The site on this cyanobacterial alpha/beta hydrolase posed a problem of mixed chemistry: a β-strand whose backbone offered hydrogen bonds, flanked by aromatic and aliphatic side chains, with arginines at one end. A binder had to cover greasy surface without stranding polar groups. All structures and effects on binding here came from computation, not experiment.

Target: MAKQNAARRIGLLAIRGCNNSNRSGDVIFVHGLGDHPIKAWHPNPRKIENEIDTEDFWQRKLPELDFWLNWLGEYRSDLGIWSYGYEAMPFEEDTVLPIKEKGKASPIFDQASDLLKRLEMKNFRERPRIFVTHSLGGLVVKETLYSAYDYCN

Starting minibinder: QSDRERFLEQLLLQALLSAPRRKTAVLIIDDDDDDKKRARFEVMFYDKKDKLTSTVKAVVDDDGSVSMSAEPDDDDDDDPAAKAFAAKLRKLR

Folding the sequences together gives this model.
Amino acid sequence: MAKQNAARRIGLLAIRGCNNSNRSGDVIFVHGLGDHPIKAWHPNPRKIENEIDTEDFWQRKLPELDFWLNWLGEYRSDLGIWSYGYEAMPFEEDTVLPIKEKGKASPIFDQASDLLKRLEMKNFRERPRIFVTHSLGGLVVKETLYSAYDYCN
Amino acid sequence: QSDRERFLEQLLLQALLSAPRRKTAVLIIDDDDDDKKRARFEVMFYDKKDKLTSTVKAVVDDDGSVSMSAEPDDDDDDDPAAKAFAAKLRKLR
């Protein structure tokens, strides 16, 4: 049961308001290296640690979870609230893989490419966008936006 | 709700209110501070074509003092969202 939920934390997760085609904007949260798309934004992530790998958490508890993304979505019900989850760098610091040679081989460029594809699939250019990021997540987004700009020019 | 979270919520709200349609803003929260004594933020504003137009950086110390810089460092109205955001940060002092 719980071991099959690793995939749920990966990708562009819809948290609240995301099916509203008339929403006035999107807020996309992007966690830092080694973090989690839900725990990174929870004021006390230890309280959900044992639940977060369960299907019941993702289906039943997450929509009512007392954390920043739900607070924002309730405050601004006209916005789509999303969290981008990724796994990065278990191999870069401790492996023989050359992480410095090409930006495209690094976890940052791979994650930026993935995020760009997911954003394009959902037409995120049609509304104002705010990315809220920690640390390395900011670099992922900067690369995403740079890649989008470079391709269009 | 911690003071850090409330401050971040205000930053986010001000960025949303200051951004014209199809603009993009990126808030970067740098929490690699050693004992978490300081909060570092960077907000980057992009135009409708995803070109970076301005950046505002802020540091909030544990005594509540705020240090800021903005690029471009000019009062010209070339990025109203960044100007509005920087003005709000100056008022927090």

Initially, the binder's first strand paired with target residues R129 to S135. Its first helix lay against target W68 and I130, and its second strand against target K142 and L145.

## Design 1: I28Y

The model suggested that I28Y left affinity far lower than in the starting design. The isoleucine had packed on target G138, and the tyrosine reached S135 as well. A glycine lets a neighbour approach closely, so the ring was probably too bulky for this spot.

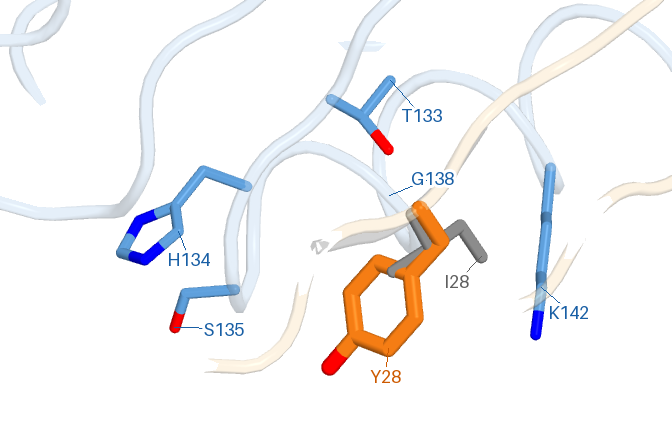
I28Y near target S135 and G138, with the old side chain gray, the new one orange and the target's residues blue. Only one of the repeated predictions is pictured each time, with dashes for its possible hydrogen bonds; the text follows the consensus of the predictions, so the two can differ.

## Design 2: A19V

As for A19V, it was predicted to bind more tightly, and became the best design so far. The alanine, in the first helix, had made no steady contact. Valine reached target P128 and I130, plausibly covering more nonpolar surface, and binder R21 gained a salt bridge to target E126.

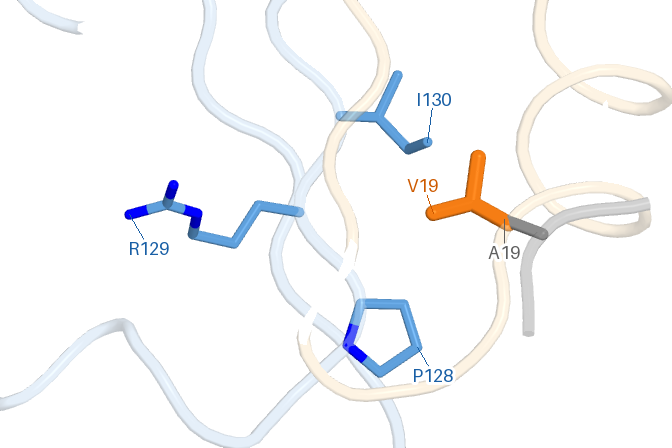
A19V beside target P128, R129 and I130.

## Design 3: A25E

The computed effect of A25E on affinity was strongly detrimental. Glutamate made a salt bridge to target R129 and a hydrogen bond to Y149, but the binder shifted, and the alanine's backbone bonds to R129 and F131 were lost. The new polar contacts apparently could not repay the disturbed strand pairing.

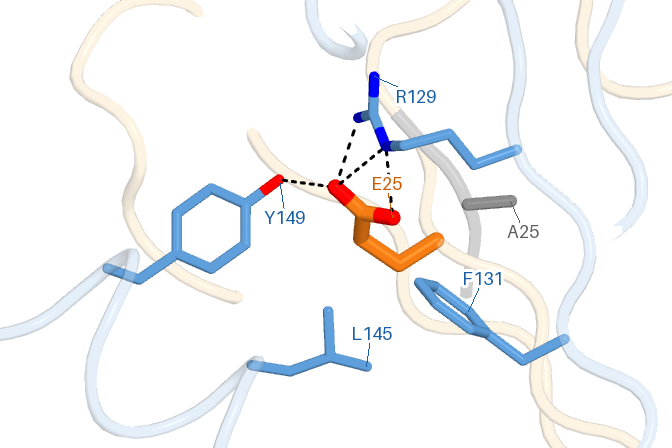
A25E near target R129, F131 and Y149, with the old binder laid onto the new pose.

## Design 4: L16D, K23Y, A25D

If tested, L16D with K23Y and A25D would be expected to fall far behind the best design so far. No reliable binding arrangement emerged. Aspartates replaced both a leucine that had packed on target L79 and I130 and a strand-pairing alanine. Burying charge was a likely cost, though no edit could be blamed individually.

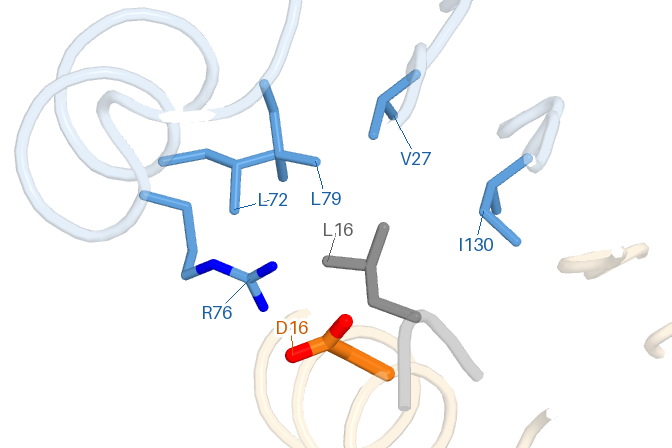
L16D near target L79 and I130, with the variant laid onto the earlier design's pose.

## Design 5: E9F, L12V, V26F

In predicted binding, the E9F, L12V, V26F variant was badly impaired. In the binder's helix, F9 gained packing on target W68, W71 and L72, while V12 lost the leucine's hold on W68 and L72. On the strand, F26 spread beyond target F131 and V141 to T133, G138 and K142, possibly crowding the interface.

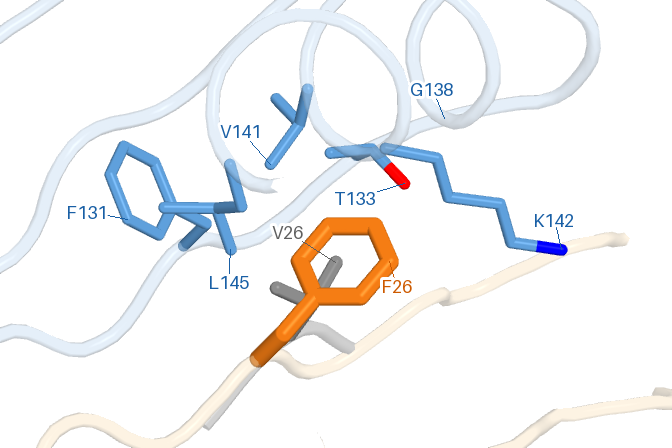
V26F among target F131, T133, G138, V141 and K142.

## Design 6: A25F, L27I, I29V

For A25F, L27I and I29V together, the model expected binding to fall sharply. All three strand positions kept their backbone bonds and existing packing, and F25 added contact with target I130. Binder R21 lost its salt bridge, but the contacts did not explain so large a drop.

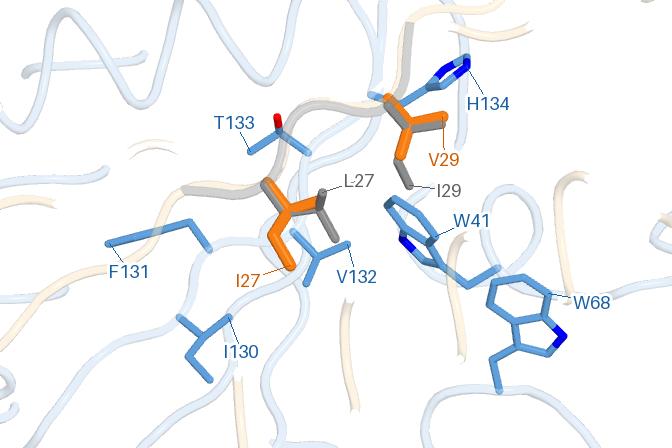
L27I and I29V near target F131, V132, T133 and H134.

## Design 7: K23G

The model suggested that K23G raised affinity, and it was carried forward with A19V. This loop residue bonded to target R129 through its backbone both before and after. Glycine may have eased entry into the strand, or removed an unwelcome positive charge near the arginine. Farther away, binder E9 gained a hydrogen bond to target W68.

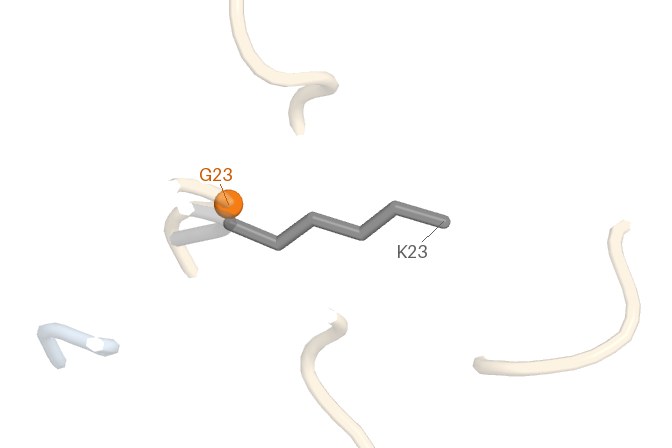
K23G, with no target residue close enough to be drawn.

## Design 8: K51N

Turning to K51N, it was predicted to bind about as well as the best design so far, and was not kept. Both side chains packed on target Y149, suggesting that this loop contact did not need a charge.

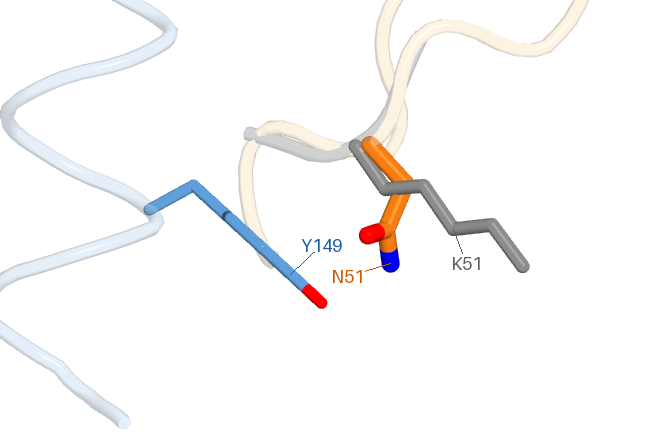
K51N beside target Y149.

## Design 9: L27V, D31E, Y46F

The modelled effect of L27V, D31E and Y46F on affinity was detrimental. Valine kept the strand's backbone bonds but no longer reached target V132, a plausible cause. E31 lost a marginal touch on target H134, while F46 packed on target L145 as the tyrosine had.

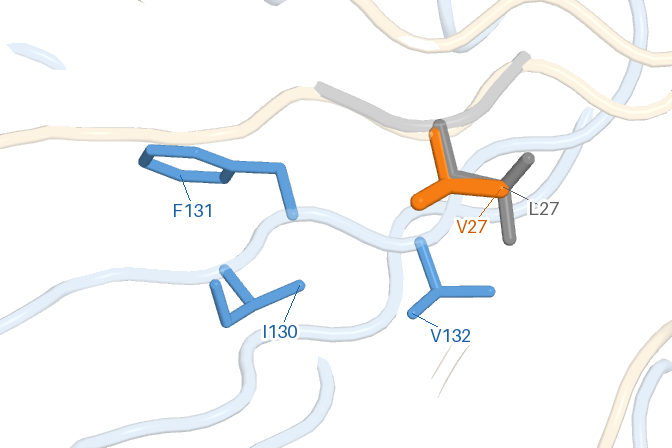
L27V near target I130, F131 and V132.

## Design 10: P20F, I29Q, D50L

In a test, P20F with I29Q and D50L would be expected to come out ahead, and this became the best design so far. Where proline had grazed target P128, F20 packed on P128 and I130. Q29 kept its backbone bonds but lost packing on target H134. L50 gave up salt bridges to target R125 and R129 while staying on A148 and Y149.

The binder also shifted, bringing its R6 onto target P43 and its Q10 onto W68. Better nonpolar coverage may have helped, but no edit was isolated.

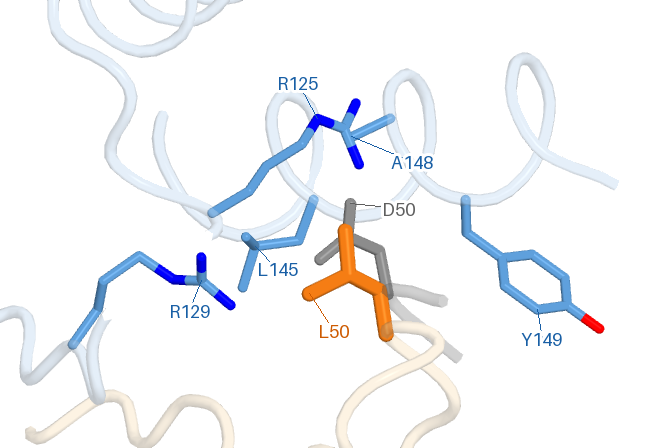
D50L near target R125, R129, A148 and Y149.

## Design 11: T24I, V26Y, I28N

Computed binding for the T24I, V26Y, I28N variant was severely weakened. These strand residues had packed on target F131, G138, V141 and L145, with T24 also hydrogen-bonding to R129. The binder now sat differently, and none of the replacements made steady contact. Remodelling this whole face apparently destroyed its fit.

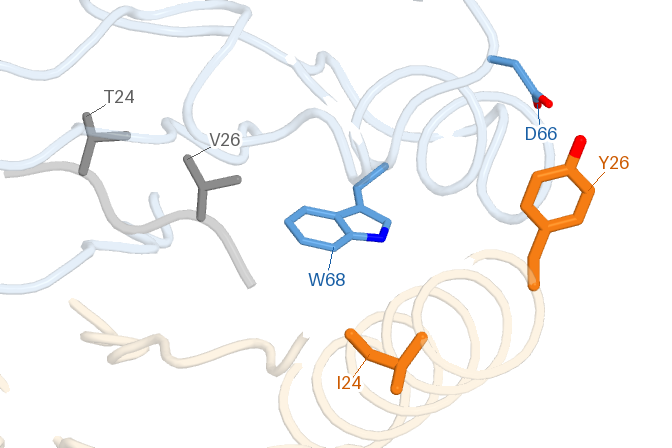
V26Y and T24I with target D66 and W68, the old binder laid onto the new pose.

## Design 12: A25I

For A25I, the model expected binding to hold, and the alanine stayed. Unlike glutamate, isoleucine preserved the backbone bonds to target R129 and F131. It also packed on target I130, but binder L16 lost that contact, so the change may have amounted to a trade.

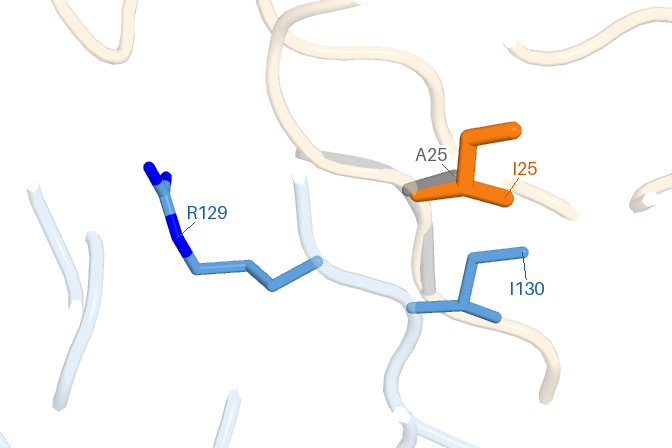
A25I beside target R129 and I130.

## Design 13: L17T, R22K, A25Q

The model suggested that L17T, R22K and A25Q together left affinity much lower. Threonine lost the leucine's packing on target L79 and I130, while K22 only brushed P128, as the arginine had. Q25 hydrogen-bonded to target R129 but lost its backbone pairing as the binder shifted. This echoed A25E, although the lost leucine could also have contributed.

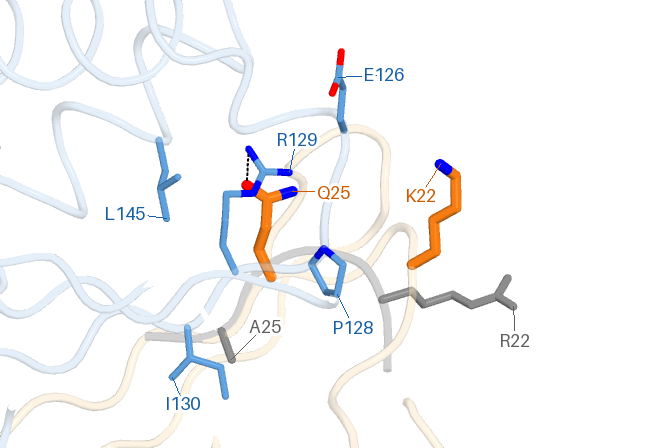
A25Q and R22K near target P128, R129 and I130.

## Design 14: K49R

With K49R, predicted binding was about the same, and the edit was not kept. Arginine turned a glancing loop contact into a hydrogen bond with target N153, probably too exposed to water to add much.

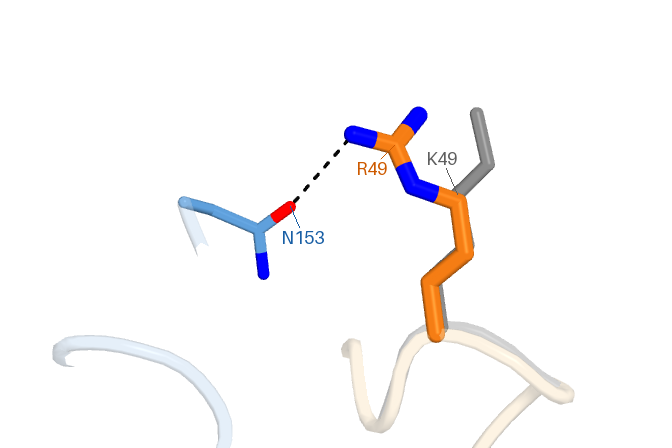
K49R beside target N153.

## Design 15: V26P

The predicted effect of V26P on affinity was severely detrimental. Valine had packed on target F131 and V141, whereas proline ended up on A40 and H42 in a different binding arrangement. Proline lacks a backbone NH and suits a β-strand poorly, so it probably disrupted the pairing segment.

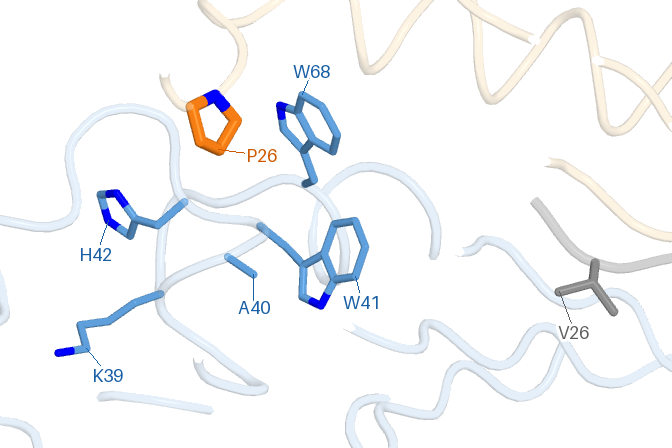
V26P near target A40 and H42, with the old binder laid onto the new pose.

## Design 16: A84E

If tested, A84E would be expected to come out level with the best design so far, and it was not kept. Neither residue at this position in the binder's second helix made steady contact with the target.

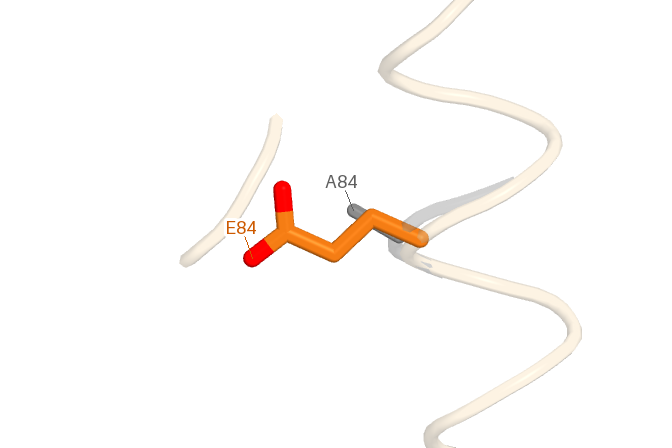
A84E, with no target residue close enough to be drawn.

## Design 17: D3S, R6L, K49R

In modelled binding, the D3S, R6L, K49R variant was essentially unchanged, and it too was set aside. S3 newly grazed target P43, and L6 exchanged the arginine's packing on P43 for W41 and W68. R49 only brushed target Y149 and N153, so its earlier hydrogen bond did not recur.

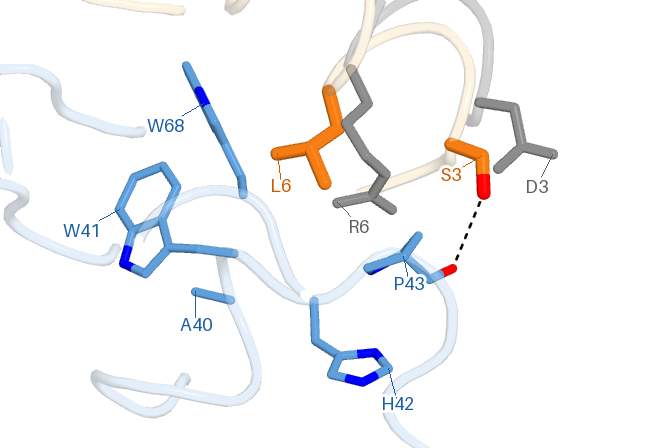
R6L and D3S near target W41, P43 and W68.

## What the target wanted

The overall best was design 10, carrying A19V, P20F, K23G, I29Q and D50L. It was predicted to bind far better than the start, with a confidently modelled interface.

Final sequence: QSDRERFLEQLLLQALLSVFRRGTAVLIQDDDDDDKKRARFEVMFYDKKLKLTSTVKAVVDDDGSVSMSAEPDDDDDDDPAAKAFAAKLRKLR

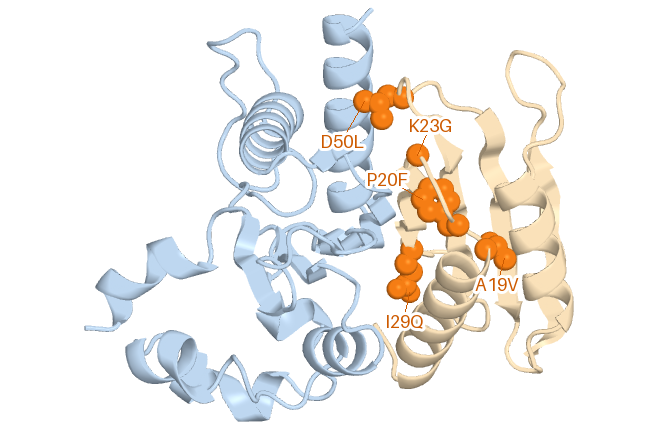
The final complex, with the target pale blue, the binder pale orange and side chains that differ from the start as orange spheres.

Above all, the predictions favored intact backbone pairing of binder positions 23, 25, 27 and 29 with the target's strand. Glycine suited position 23, and alanine or isoleucine position 25. The best design kept T24 against target R129 and F131, V26 on F131 and V141, I28 on G138, and a leucine at 27 long enough to reach V132.

Around that strand, they favored nonpolar side chains: binder L13 on target W68 and V132, L16, L17 and F20 around target I130, and M44, Y46 and L50 along the target helix from K142 to Y149. Binder positions 49, 51 and 84 tolerated the substitutions tried.

The changes to avoid were tyrosine at binder position 28, proline at 26 and glutamate at 25. On evidence from combined edits only, so were aromatics at 26, other polar residues at 25 and polar replacements for the leucines at 16 and 17. Extra side-chain contacts never rescued a predicted complex whose strand pairing had been disturbed.